Editing a nanobody against a SnoaL-like domain-containing protein

Target sequence: MTTDNKNIVQGALTALVATGDVDALASLLSDDFVHHRPDATSKTKAEWLAAVGAALVPLGGMQVEIQHVLADGDHVVMHSKRRLPGAGPEIAVVDIWRLDEGLIAEAWEIIEPVTQAAANLTWWESADH

Starting nanobody: EVQLVESGGGLVRAGGSLRLSCAASLRTSDISVNGMGWFRQDPGKEREFVAAIGHRGWTWSYPDSVKGRFTISKDNARNAVYLQMNNLKPEDTAVYYCAVVVRRYSDGTHYEYWGQGTQVTVSS

This is the structural model for those sequences.
Amino acid sequence: MTTDNKNIVQGALTALVATGDVDALASLLSDDFVHHRPDATSKTKAEWLAAVGAALVPLGGMQVEIQHVLADGDHVVMHSKRRLPGAGPEIAVVDIWRLDEGLIAEAWEIIEPVTQAAANLTWWESADH
Amino acid sequence: EVQLVESGGGLVRAGGSLRLSCAASLRTSDISVNGMGWFRQDPGKEREFVAAIGHRGWTWSYPDSVKGRFTISKDNARNAVYLQMNNLKPEDTAVYYCAVVVRRYSDGTHYEYWGQGTQVTVSS
Repeated sequence: MTTDNKNIVQGALTALVATGDVDALASLLSDDFVHHRPDATSKTKAEWLAAVGAALVPLGGMQVEIQHVLADGDHVVMHSKRRLPGAGPEIAVVDIWRLDEGLIAEAWEIIEPVTQAAANLTWWESADH
Repeated sequence: EVQLVESGGGLVRAGGSLRLSCAASLRTSDISVNGMGWFRQDPGKEREFVAAIGHRGWTWSYPDSVKGRFTISKDNARNAVYLQMNNLKPEDTAVYYCAVVVRRYSDGTHYEYWGQGTQVTVSS
């Protein structure tokens, strides 16, 4: 079950990368799929697929290195390191996926540019927090 | 129709190297290869993604299991993908499957083809 959910998520992302066609990804999402951002904004299935499709061209040649894939119950967490094209900066990404009856129903994504990581750590090192 | 020819598997001692090869033969000019990659599976376990090269040169790899030991490459002229496997360990023992995604020009439909698998066995 949890291994099946890992395979579904990984298969969805592999299909997108292999084809460049969001229809392959769309078939693995539930009709009521929602993608959440940390700023409390969200996208519907159609809005998210459009955004993904628009990004595939300028992000051609992106290198994705999966660091961890973890599953518990109906949730899958994917932690990746990605290098943007054109010798661009590296980003750390955490994607959390919720599956329902073998389809991806919800996602949350956290992105941290590596160049900003040191500035973010000053929050942790402050005595007044 | 696509025919996949896998090769390069076999028995090797721990610390050794193998190079897996998978070439796609296209039976029609109406299709092109969009992506190629490798998966592996132990008996009784789920199939595990290893690495792929896909659309517009995107690469995707799973380094927790392979931590810099495996390198994927592609020969576009031959529609072939290679997996160079170095410093092999007994836990790398599995059936390795080539997977290929093709696109039909006439309607843009994508089709997925799988190899029959090649056994890799790493002995202590």

The starting design lay with its CDR2 along a strand of the target, binder T59 and S61 making backbone hydrogen bonds to target M62, V64 and I66. Beside this pairing, binder W58 and W60 rested on a hydrophobic surface that included target L13, V17, M62 and V64, while H110 of CDR3 met target T19 and D21. Residues are numbered sequentially along each chain, without an antibody scheme.

All structures and binding changes described here were predicted by computation, and none was observed experimentally. Each mutant was compared with the reference, the best design up to that point.

1. With W58L, the binder was predicted to hold the target about as tightly as the reference. The tryptophan had spread over target V17, L56, L59, G60, M62 and V64 and hydrogen-bonded to the L59 backbone. Leucine kept only V17 and M62, suggesting that much of the ring's reach was dispensable. The edit was not retained.

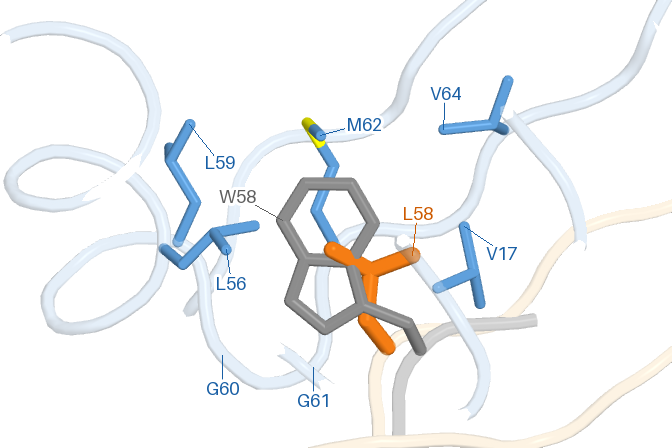
W58L near target V17, L59 and M62, with the old side chain gray, the new one orange and target residues blue. Each close-up shows one of several predicted models, with close polar atoms joined by dashes; the text counts only contacts that most of the models share.

2. The binder was altered by W60L, and its predicted grip tightened. Leucine preserved the contacts with target L13, V64 and I66, gave up M78, and reached T14 and V17 on the helix. A compact aliphatic group apparently fitted between helix and strand better than a broad ring. This mutant became the reference.

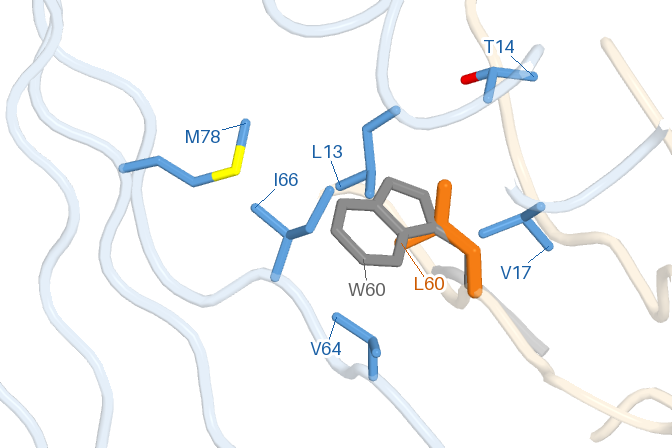
W60L among target L13, T14, V17, V64, I66 and M78.

3. Predicted affinity for the G35Y, G57S mutant went down. Binder G35 in CDR1 had grazed target A18, and G57 in CDR2 had grazed target G61 and M62. The mutant had no reliable bound arrangement, so crowding at either glycine was only a possible explanation. Both edits were dropped.

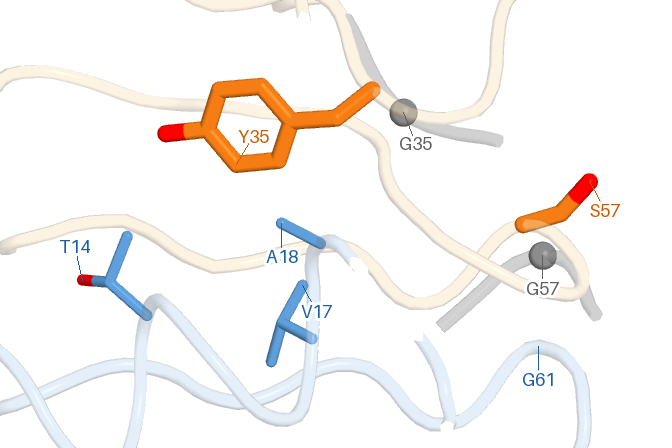
G35Y and G57S with target V17, A18 and G61.

4. Once W58I and H110W were introduced, the design became a tighter binder in the model. I58 covered target V17, L59 and M62, while W110 stayed against target T19 and D21 and added a hydrogen bond to D21. Binder G35 also gained a backbone hydrogen bond with target A18, and binder H55 left target T19. Neither edit could be credited alone, and both entered the reference.

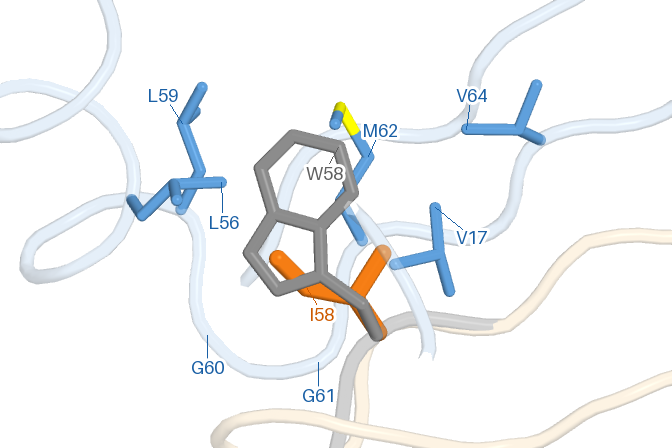
W58I beside target V17, L59 and M62.

5. The edits I58L and S61N were made, and the computed outcome was a decline in binding. Leucine lost contact with target L59, whereas N61 kept the backbone bonds to target V64 and I66. Binder W110 lost its hydrogen bond to target D21, although binder V101 reached target A18. The losses may have outweighed that gain, and the pair was discarded.

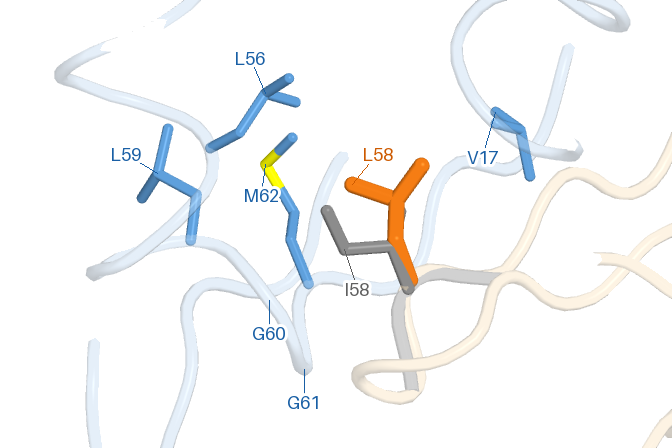
I58L with target V17, L59 and M62.

6. With G54F and S61I, the binder was predicted to hold the target far more loosely. Binder G54 had just brushed target V17 and A18, and S61 had paired with the target strand. No convincing complex emerged. A ring may have lacked room by the helix, or isoleucine may have disturbed the pairing. The reference stood.

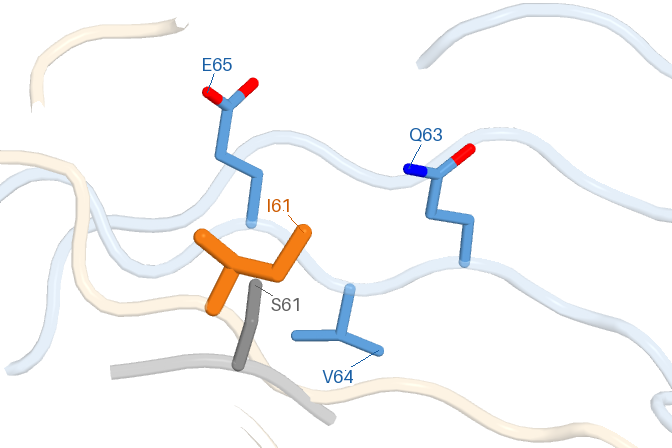
S61I opposite target Q63, V64 and E65.

7. The binder was altered by L60I and S61V, which greatly loosened its modelled grip. These positions had supplied the packing between the target's helix and strand and the backbone bonds to target V64 and I66. The mutant could not be placed with confidence. Both new side chains branch next to the backbone, a shape that may have fitted poorly here. Neither was kept.

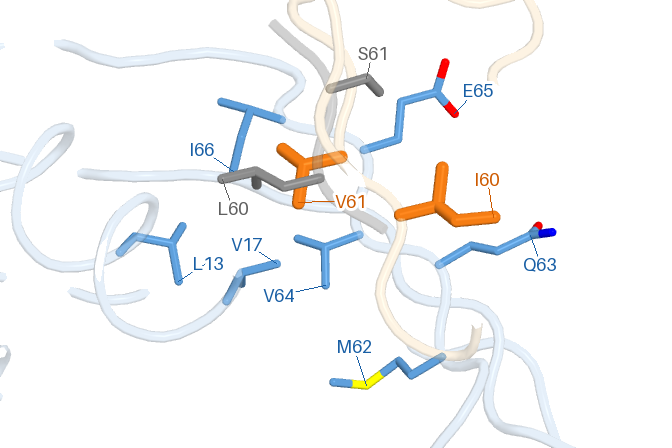
L60I and S61V laid onto the earlier design's pose, near target L13, V17, V64 and I66.

8. Predicted affinity for the G57V mutant fell sharply. Valine only skimmed target G61 and M62, as glycine had, so the contacts did not explain the loss. Glycine allows backbone angles that valine resists, and the CDR2 loop may have needed that freedom. G57 stayed.

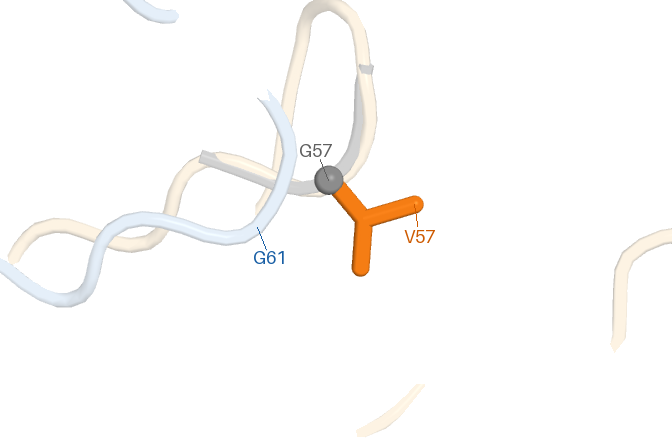
G57V next to target G61.

9. Once G35A and I58R were introduced, the design was expected to be a much weaker binder. G35 had bonded to the backbone of target A18, and I58 had covered target V17, L59 and M62. No dependable pose remained. A charged arginine would plausibly suit that nonpolar patch badly, but this pair did not isolate its effect. Both edits were set aside.

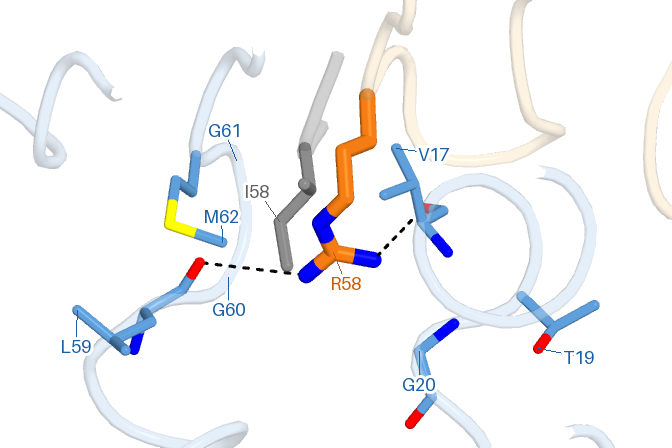
I58R near target V17, L59 and M62.

10. The single edit L60V was made, and the computed outcome was a steep decline in binding. Leucine had bridged target L13, T14 and V17 on the helix and V64 and I66 on the strand. The valine mutant found no well-defined position, perhaps because its shorter side chain could not span that space. Hydrophobicity alone seemed insufficient, and L60 remained.

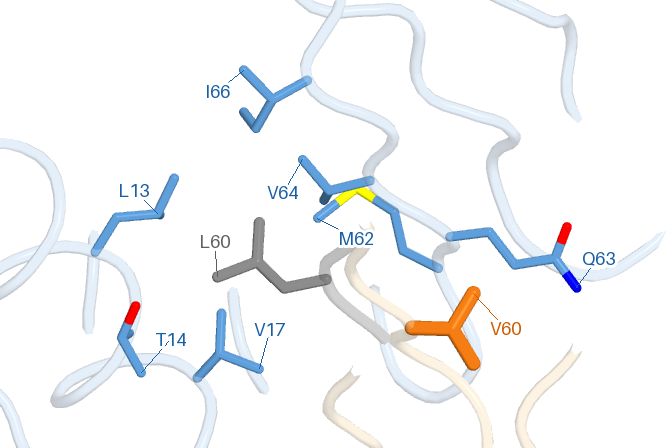
L60V laid onto the earlier design's pose, among target L13, V17, V64 and I66.

11. With G35P, the binder was predicted to hold the target much more loosely. Proline, which has no backbone NH, touched target A18 without the former hydrogen bond. Binder F49, L60 and Y62 lost contact with target T14, V17 and Q10, respectively, while binder H55 and W110 gained target T19 and A24. The pattern suggested a shift along the helix, and the edit was rejected.

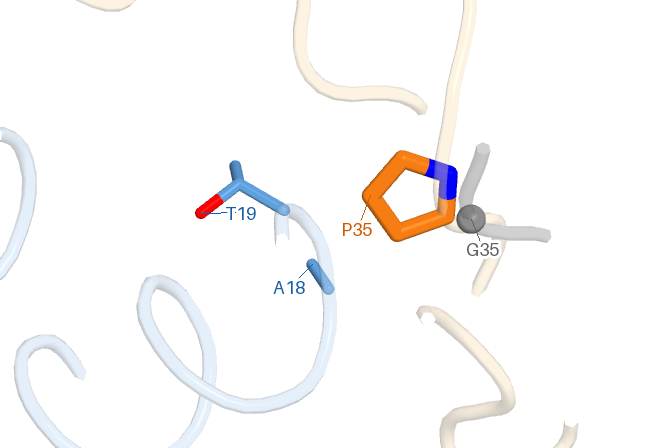
G35P beside target A18 and T19.

12. The binder was altered by N34T and R56N, and its predicted grip tightened. N34 had hardly met target A18 and T19, but threonine hydrogen-bonded to the A18 backbone and packed against T19. N56 kept the backbone bond to target G61 while giving up arginine's contact with target V57. Elsewhere, binder V101 gained target A18, binder F49 left target T14, and binder W110 lost its hydrogen bond to target D21. Firmer CDR1 anchoring may have helped, though the edits were not separated. This mutant became the reference.

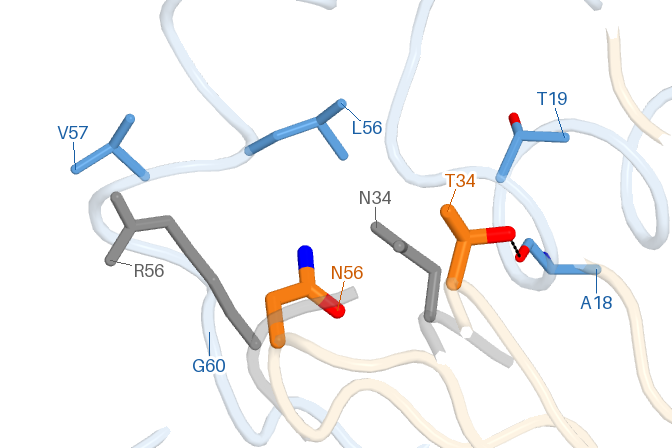
N34T and R56N with target A18, T19 and V57.

13. Predicted affinity for the G35N, S61Y mutant dropped markedly. Both original residues were small and made backbone hydrogen bonds, G35 to target A18 and S61 to target V64 and I66. The mutant gave no trustworthy complex, possibly because added bulk obstructed one of these close approaches. The reference was unchanged.

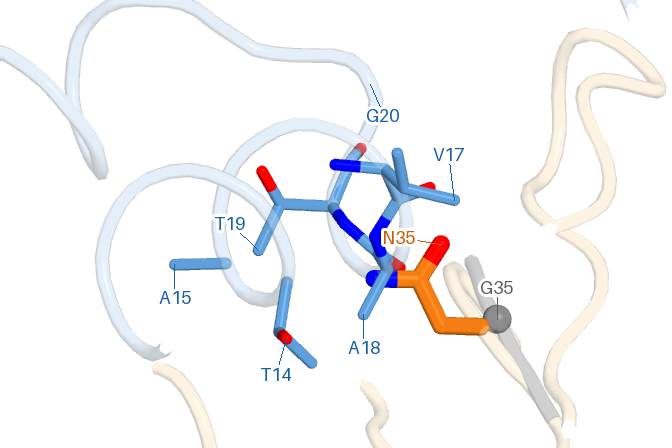
G35N laid onto the earlier design's pose, near target V17, A18 and T19.

14. Once V33I and T59I were introduced, the design was neither a clearly tighter nor a weaker binder in the model. Binder position 33 had no lasting target contact before or after. I59 preserved the backbone bonds to target M62 and V64 and added packing on Q63, consistent with a position that worked mainly through its backbone. The edits were not adopted.

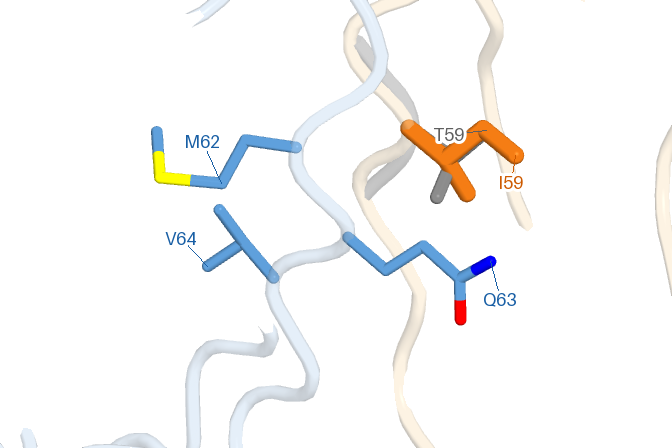
T59I along target M62, Q63 and V64.

15. The edits G54Y and L60S were made, and the computed outcome was a large decline in binding. G54 had lain at the edge of target V17, and L60 in the hydrophobic site around it. No credible pose was obtained. Small, polar serine probably left that site unfilled, and tyrosine may also have crowded the helix. Both were abandoned.

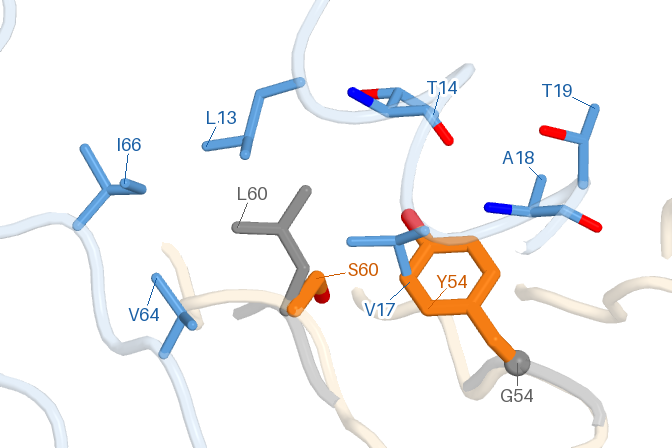
L60S and G54Y laid onto the earlier design's pose, near target L13, V17, A18 and I66.

16. With H55Y, the binder was predicted to hold the target much as the reference did. Binder position 55 had by then lost steady contact with the target, and tyrosine did not restore it. Binder P63 parted from target E65 at no evident cost. H55 was left in place.

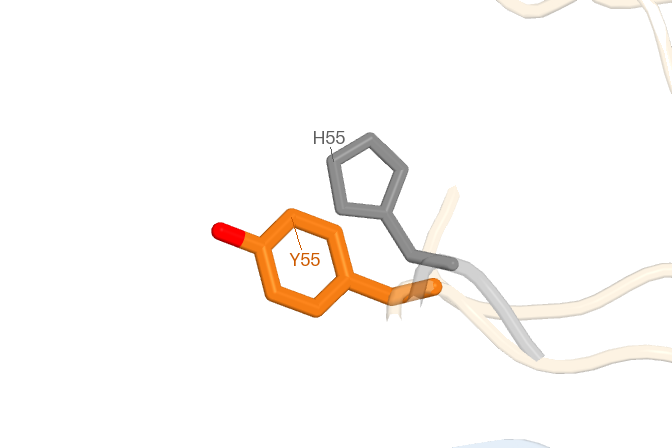
H55Y, with no target residue close enough to be drawn.

17. The binder was altered by G35A, and its modelled grip loosened. Alanine touched target A18 but lost the backbone hydrogen bond. Binder T34, I58 and V101 also lost their packing on target T19, V17 and A18, respectively. Even a methyl group seemed enough to hold CDR1 off the helix, so G35 was kept.

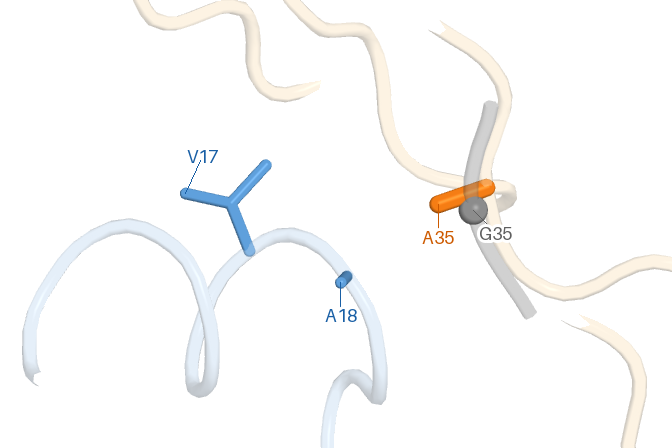
G35A against target V17 and A18.

The best design was mutant 12, which carried N34T, R56N, W58I, W60L and H110W. It was predicted to bind far better than the start, although its modelled interface was only moderately certain.

Final nanobody: EVQLVESGGGLVRAGGSLRLSCAASLRTSDISVTGMGWFRQDPGKEREFVAAIGHNGITLSYPDSVKGRFTISKDNARNAVYLQMNNLKPEDTAVYYCAVVVRRYSDGTWYEYWGQGTQVTVSS

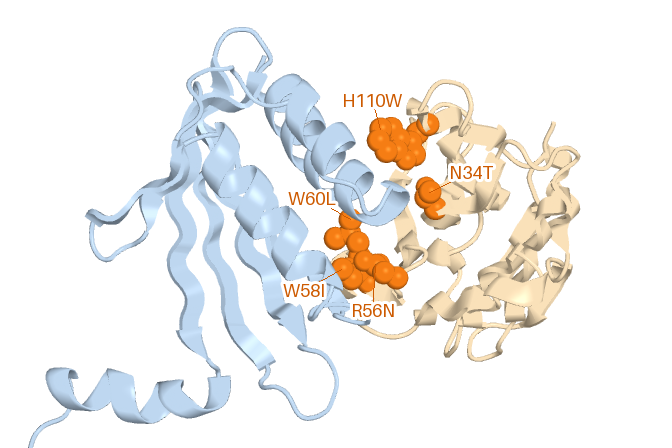
The final complex, with the target pale blue, the binder pale orange and side chains that differ from the start as orange spheres.

The predictions favored a binder whose CDR2 backbone, at positions 56, 59 and 61, paired with target G61, M62, V64 and I66. Next to this pairing they favored medium-sized aliphatic side chains: leucine at binder position 60, between the target's helix and strand, and isoleucine at 58, over target V17, L59 and M62, though the latter was adopted only as part of a pair. Binder T34 and G35 held the backbone of target A18. Around this core, binder W110 covered target T19, D21, D23 and A24, binder R103 formed a salt bridge with target D21, and binder Y62 hydrogen-bonded to target Q10.

The predictions disfavored replacing binder G35 or G57 and shortening L60. Mutants with a ring at 54, arginine at 58 or a replacement for S61 also fared poorly, but each carried another edit, so those warnings were less certain.